Engineer: Our antibody Fv covers a patch of loops, helix and strand on GTP cyclohydrolase 1 feedback regulatory protein.

The target is: MPYILVKGNLAPFVDNPFWKVSVSGLKSEDITQLERFSCEISNQVTVQYYKHPCVILTALEVLGYQVVASTTAGQNEFLWTMRKEFPEPEPDDGKLV

The starting design is: VH: DVQLQESGPSLVKPSQTLSLTCSVTGDPSRVTYLSWIRKFPGNRLEYMGYVSDSGYTYYNPSLKSRISITRDTSKNQYYLDLNSVTTEDTATYYCANWNLNYWGQGTLVTVSA VL: DIVLTQSPATLSVTPGNSVSLSCRASQSIEYYLHWYQQKSHESPRLLIKYMLERESGIPSRFSGSGSGTDFTLSINSVETEDFGMYFCQQSESKPRTFGGGTKLEIK

The predicted pose of the binder on its target:
Amino acid sequence: MPYILVKGNLAPFVDNPFWKVSVSGLKSEDITQLERFSCEISNQVTVQYYKHPCVILTALEVLGYQVVASTTAGQNEFLWTMRKEFPEPEPDDGKLV
Amino acid sequence: DVQLQESGPSLVKPSQTLSLTCSVTGDPSRVTYLSWIRKFPGNRLEYMGYVSDSGYTYYNPSLKSRISITRDTSKNQYYLDLNSVTTEDTATYYCANWNLNYWGQGTLVTVSA
Amino acid sequence: DIVLTQSPATLSVTPGNSVSLSCRASQSIEYYLHWYQQKSHESPRLLIKYMLERESGIPSRFSGSGSGTDFTLSINSVETEDFGMYFCQQSESKPRTFGGGTKLEIK
């Protein structure tokens, strides 16, 4: 998949963890390359990080993703749509299940 | 809801390979990465390593080249091999998910002549 | 490897009293510190993740505090089911490492 969805807060939460950034659509290779960041993995494709959104967005840009859209998703909840510049071979997402 | 269960021999002789299986039942989407952890006599816990759903592995440097963690994607089973064991490898072995919030029951493996 | 030192090794308490368990890291781990309970013949149970966040289903009498290198697990009004081993674990640096544990026992 060439797109990933990033959701995070821009005002810090009152207590630690101040930042929660959820990324949907990552492949295992991407998760491995970002393993320096502590994270929780929920579902096969959703990862939650505990760093400022700019840190995570910058790390994703190093992996080849670029922000193509952003919007609010609720109070203190922002969504970034990112796309990878060099498309991967077509994933088997239509064959799973 | 997911259940993890370790299985394998409870007794292994020194210099042999310790081989364990972790079987995952219930919702396997809760187990994207599978970890192995062991608890020594005296309550010391050691994180051994993991395997990802794409086959990427991480091994604790303390185990060097003795450890191998693999999976069978068709069976929802994960495997631990620890080569050249000594009595110091006697421990309770657990499998757990990446978040370490779902653990198997643990299996005691004794290494003795 | 990051070393986590837990103290005391054993803590005796009468049910109904409150206790604090200490975990100290050999270098800063910010807030990437987690707490587990392990009762006899059971697997470890995650209590607190990321220093402050209680895992789903964990009673509110458990709470965490600290920062950087010094961390505390607090249990307000200890209940009889709380006796057992408590471990801290860090996820800032590989490998993940565990503390040596604190045994909470009835006084």

Analyst: All structures here, and every gain or loss of binding, are computed rather than measured. H: and L: mark the binder's heavy and light chains, each numbered sequentially; unprefixed residues are the target's.

Engineer: Would H:S54H with H:N99L be a step backward?

Analyst: Yes, predicted binding worsens. H:Ser54 in CDR-H2 only grazes Ser28, while H:Asn99 in CDR-H3 rests against Glu40 and hydrogen-bonds to the Ile41 backbone. Leucine's side chain cannot make that bond, but with no reliable model of this mutant, the cause is uncertain.

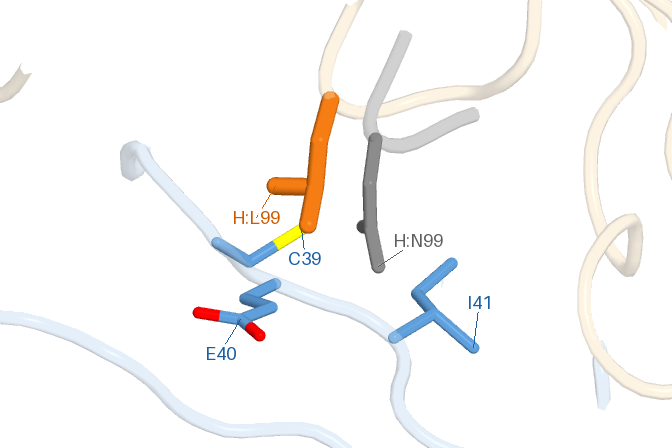
H:N99L near Cys39, Glu40 and Ile41, with the old side chain gray, the new orange and target residues blue. In every panel, a dashed line is a polar contact in that particular model; the description keeps to bonds found in a majority of the models.

Engineer: Is binding lost with H:W98Y and L:S91T?

Analyst: No, a gain is predicted, making this the parent sequence for what follows. In CDR-H3, tyrosine keeps tryptophan's packing against Cys39 and Ile41 but loses its hydrogen bond to the Cys39 backbone, which L:Tyr50 now bonds instead. In CDR-L3, threonine preserves serine's bond to Ser38. Either substitution could be responsible.

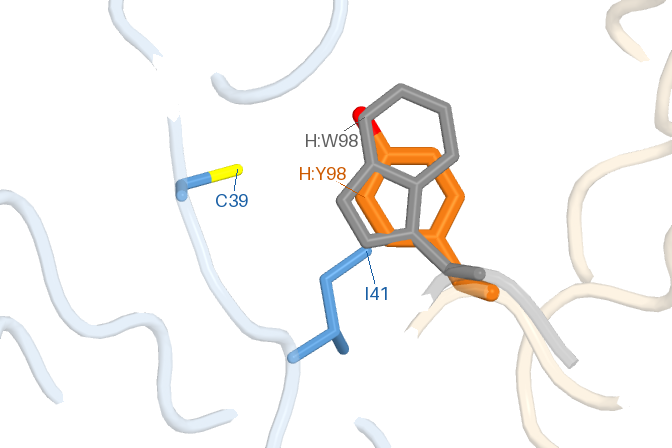
H:W98Y beside Cys39 and Ile41.

Engineer: Would H:Y33I with H:Y56L be worth keeping?

Analyst: Not especially; predicted binding barely changes, so the parent stays. Isoleucine in CDR-H1 retains Ile41 but loses Ile31, while leucine in CDR-H2 keeps Thr32 and adds Glu29. H:Tyr50 and H:Tyr98 gain contacts with Glu35, so gains and losses may cancel.

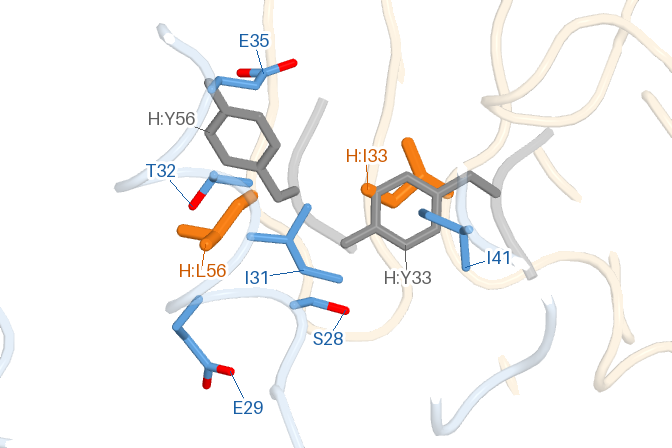
H:Y33I and H:Y56L around Ile31, Thr32 and Ile41.

Engineer: Which way does binding move with H:S52L and L:T91G?

Analyst: Sharply downward, by prediction. Leucine adds bulk where CDR-H2 skims Ser28, and glycine removes the hydroxyl that bonds Ser38. Either might hurt, but no dependable pose emerges to show which.

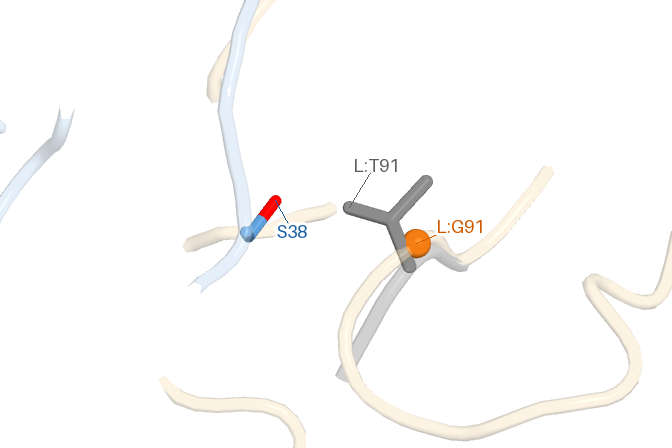
L:T91G near Ser38, overlaid on the parent's pose.

Engineer: Do H:Y98T and L:K94N weaken or strengthen the grip?

Analyst: They weaken it greatly in the prediction. The parent has a ring against Cys39 and Ile41, and a CDR-L3 lysine salt-bridging Glu35. Both replacements are shorter and may not reach, though the mutant's placement is too uncertain to tell.

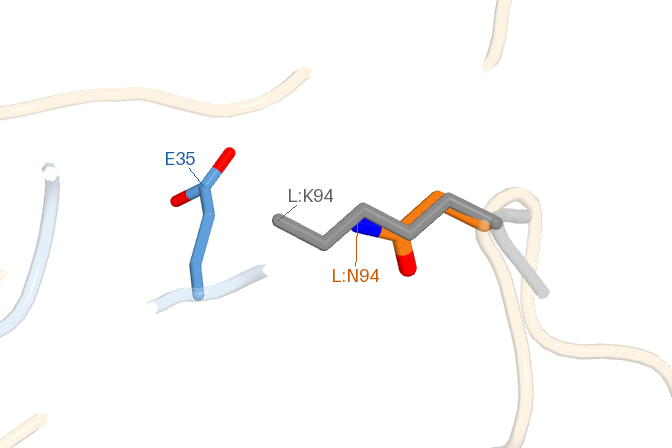
L:K94N near Glu35, overlaid on the parent's pose.

Engineer: Following H:Y33F, how does the binder compare with the parent sequence?

Analyst: It is predicted to bind far better and becomes the parent. Tyrosine touches Ile31 and Ile41; phenylalanine keeps both and adds Ser28 and Thr32. Only a hydroxyl is removed, which suggests that a wholly nonpolar ring settles better against these isoleucines.

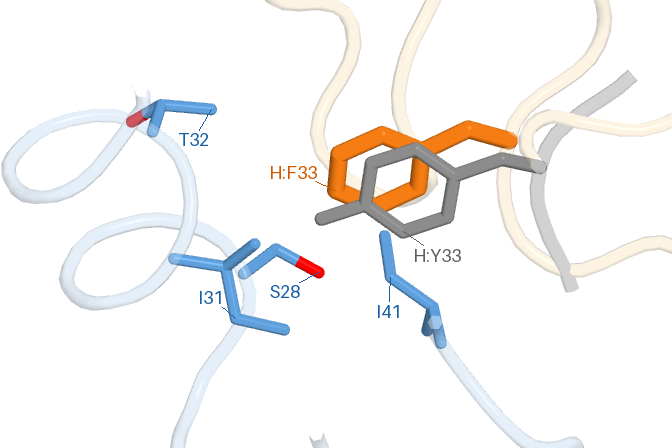
H:Y33F among Ser28, Ile31, Thr32 and Ile41.

Engineer: Would L:Y32F with L:K94L set us back?

Analyst: No, it is a predicted step forward, and both carry over. In CDR-L1, phenylalanine gives up hydrogen bonds to Lys51 and the Tyr50 backbone, but packs against both residues as well as Ser38. Leucine trades the Glu35 salt bridge for packing against Glu35 and Arg36. Charged side chains have nonpolar stems, which may suit these replacements, though their effects cannot be separated.

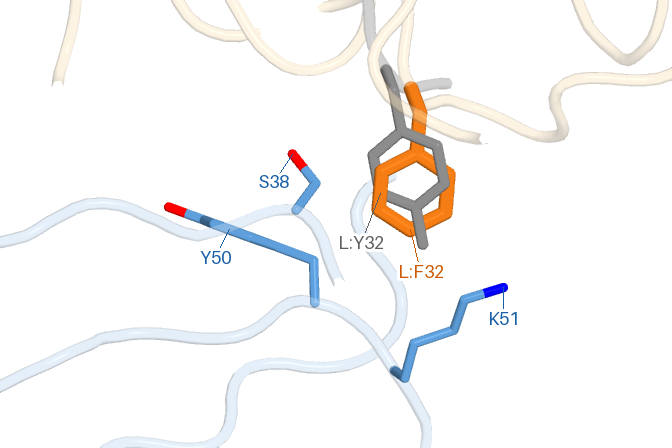
L:Y32F beside Ser38, Tyr50 and Lys51.

Engineer: Does H:S54T cost any binding?

Analyst: No, predicted binding is preserved, and the parent stands. Threonine, like serine, only brushes Ser28, so its extra methyl apparently has little to meet.

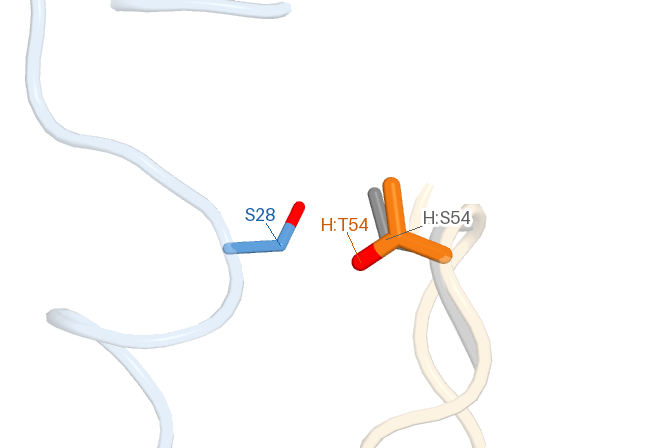
H:S54T near Ser28.

Engineer: Are H:D53S and L:L94A worth adopting?

Analyst: No, predicted binding falls steeply. H:Asp53 in CDR-H2 hydrogen-bonds to Ser28, and L:Leu94 lies against Glu35 and Arg36. Neither replacement holds a stable contact, probably because both are too short.

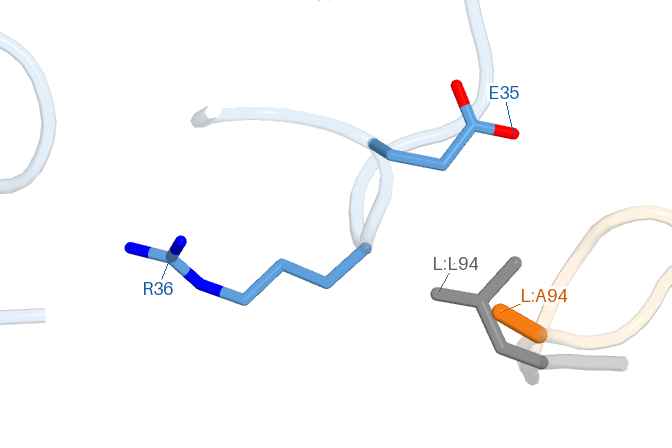
L:L94A near Glu35 and Arg36.

Engineer: What direction does binding take with H:F33Y and L:L94K?

Analyst: Far downward, as modelled. Tyrosine keeps Ile41 but loses Ser28 and Ile31; lysine regains the Glu35 salt bridge but loses Arg36. This fits the earlier preference for H:Phe33, while leaving lysine's share unknown.

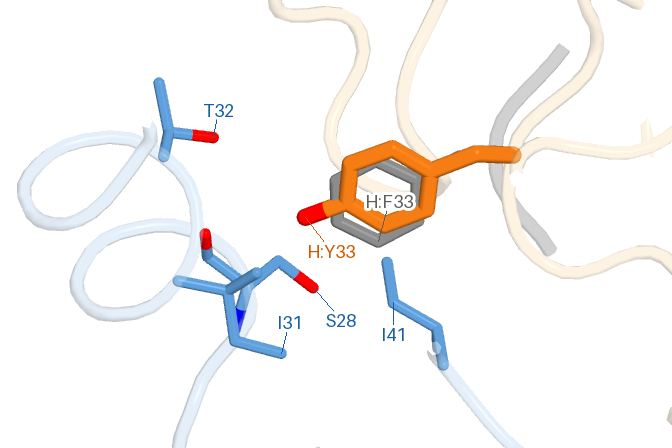
H:F33Y among Ser28, Ile31, Thr32 and Ile41.

Engineer: Does H:Y56N loosen or tighten the hold?

Analyst: Neither; the predicted hold is essentially unchanged, so we keep the parent. Asparagine loses Ser28 but still touches Glu29 and Thr32, and hydrogen-bonds to Glu29 through its backbone. A ring seems dispensable here.

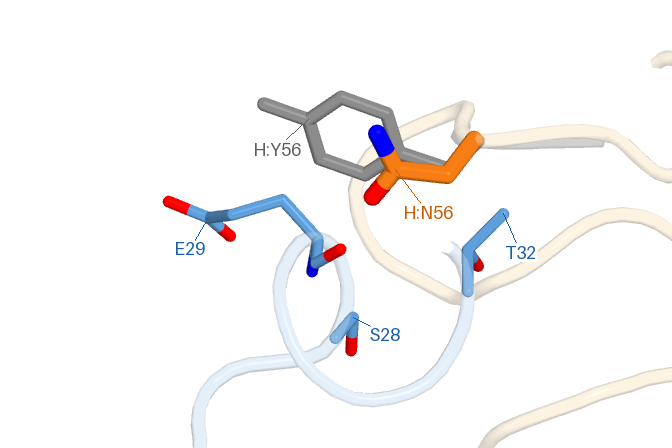
H:Y56N beside Ser28, Glu29 and Thr32.

Engineer: After H:Y58W and L:L94A, how does the mutant compare?

Analyst: It is expected to bind worse. Tryptophan in CDR-H2 meets Glu35 as tyrosine does, but alanine again loses Glu35 and Arg36, and L:Arg96 loses its bond to the Glu35 backbone. Both alanine mutants decline, hinting that size matters there, although each has a second substitution.

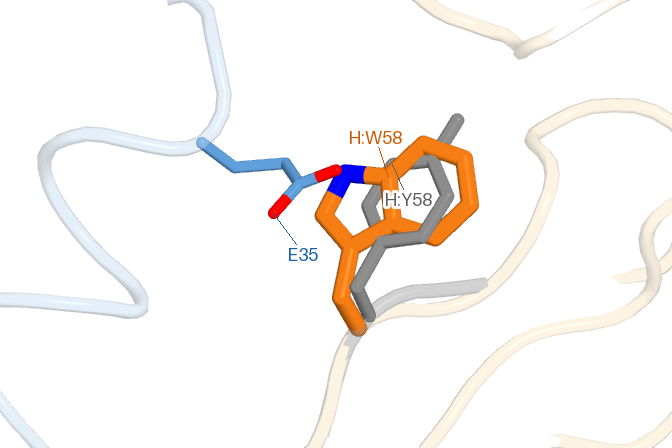
H:Y58W beside Glu35.

Engineer: Would L:F32L be a step backward?

Analyst: Yes, computed binding worsens. Leucine keeps Ser38 but loses Tyr50 and Lys51, and neighboring L:Tyr31 loses its bond to the Trp19 backbone. Nonpolar character alone seems insufficient; the ring's breadth probably matters.

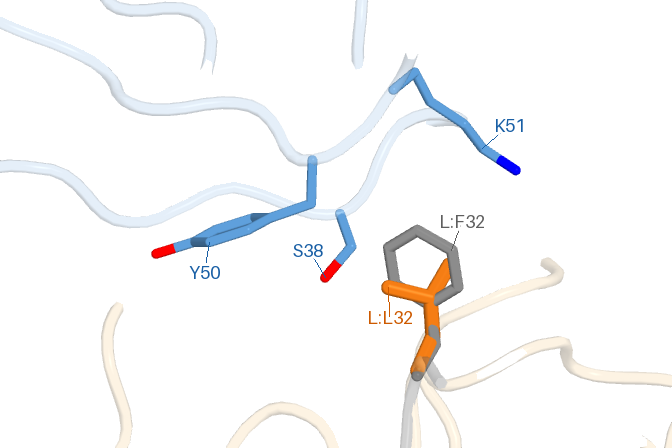
L:F32L near Ser38, Tyr50 and Lys51.

Engineer: Is binding lost with H:N99G and L:L94P?

Analyst: Yes, the predicted decline is large. Glycine gives up both the Glu40 contact and the Ile41 backbone bond. Proline still touches Glu35 and Arg36, but may distort its loop, so glycine cannot take all the blame.

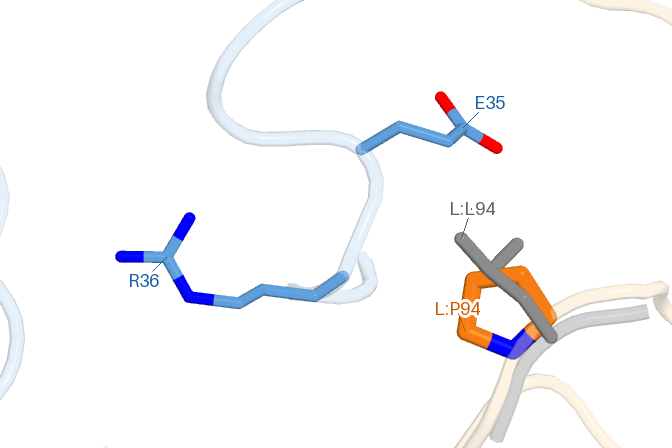
L:L94P beside Glu35 and Arg36.

Engineer: Would H:N101D with L:R96K be worth keeping?

Analyst: No, predicted binding declines. L:Arg96 in CDR-L3 salt-bridges Glu35 and hydrogen-bonds to its backbone. Lysine does neither, perhaps for lack of arginine's reach and branched tip. Neither H:Asn101 nor its replacement in CDR-H3 has a lasting target contact, but aspartate could act indirectly, and L:Glu55 now sits near the like-charged Glu40.

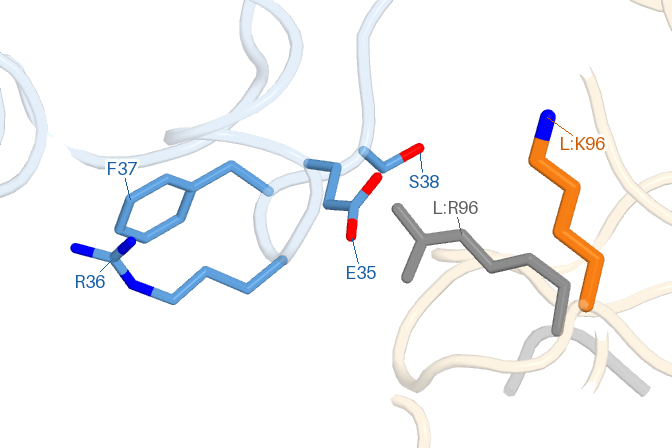
L:R96K near Glu35, Arg36, Phe37 and Ser38.

Engineer: Which way does H:S54N move binding?

Analyst: Neither way, by prediction, and the parent remains. Asparagine scarcely reaches Ser28, just like serine and threonine, suggesting a peripheral position.

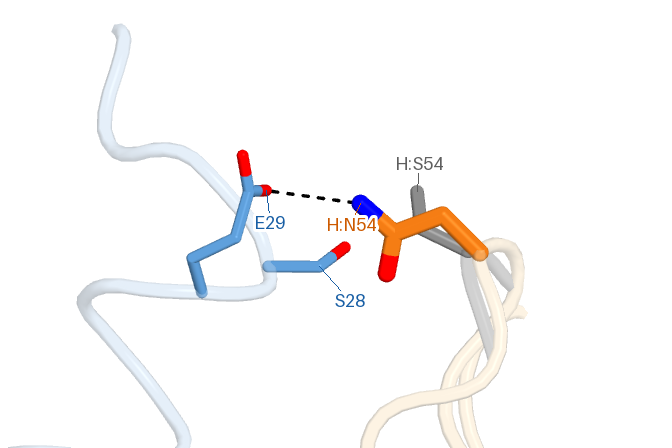
H:S54N near Ser28 and Glu29.

Engineer: Which design is best overall?

Analyst: The one carrying H:Y33F, H:W98Y, L:Y32F, L:S91T and L:K94L. It has a confidently modelled interface and is predicted to bind far better than the start.

Its sequence is: VH: DVQLQESGPSLVKPSQTLSLTCSVTGDPSRVTFLSWIRKFPGNRLEYMGYVSDSGYTYYNPSLKSRISITRDTSKNQYYLDLNSVTTEDTATYYCANYNLNYWGQGTLVTVSA VL: DIVLTQSPATLSVTPGNSVSLSCRASQSIEYFLHWYQQKSHESPRLLIKYMLERESGIPSRFSGSGSGTDFTLSINSVETEDFGMYFCQQTESLPRTFGGGTKLEIK

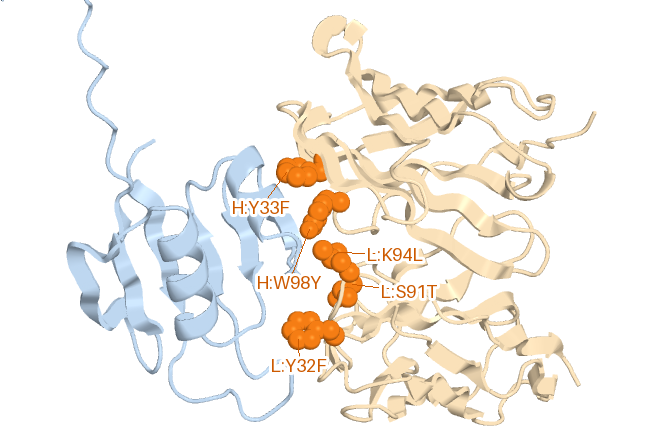
The final complex, target pale blue and binder pale orange, with side chains that differ from the start as orange spheres.

Engineer: What does this target want from a binder?

Analyst: The predictions favor aromatic packing, most clearly H:Phe33 against Ile31 and Ile41, and a ring like L:Phe32 across Ser38, Tyr50 and Lys51. Paired substitutions give weaker support to H:Tyr98 over Cys39 and Ile41, and L:Leu94 against Glu35 and Arg36.

They also favor keeping the polar partners, though none is tested alone: H:Asp53 for Ser28, H:Asn99 for the Ile41 backbone, L:Thr91 for Ser38 and L:Arg96 for Glu35. H:Ser54 tolerates small polar replacements, and H:Tyr56 accepts asparagine. The changes to avoid are restoring the hydroxyl on H:Phe33, replacing L:Phe32 with leucine and, more tentatively, cutting contacting side chains down to alanine or glycine.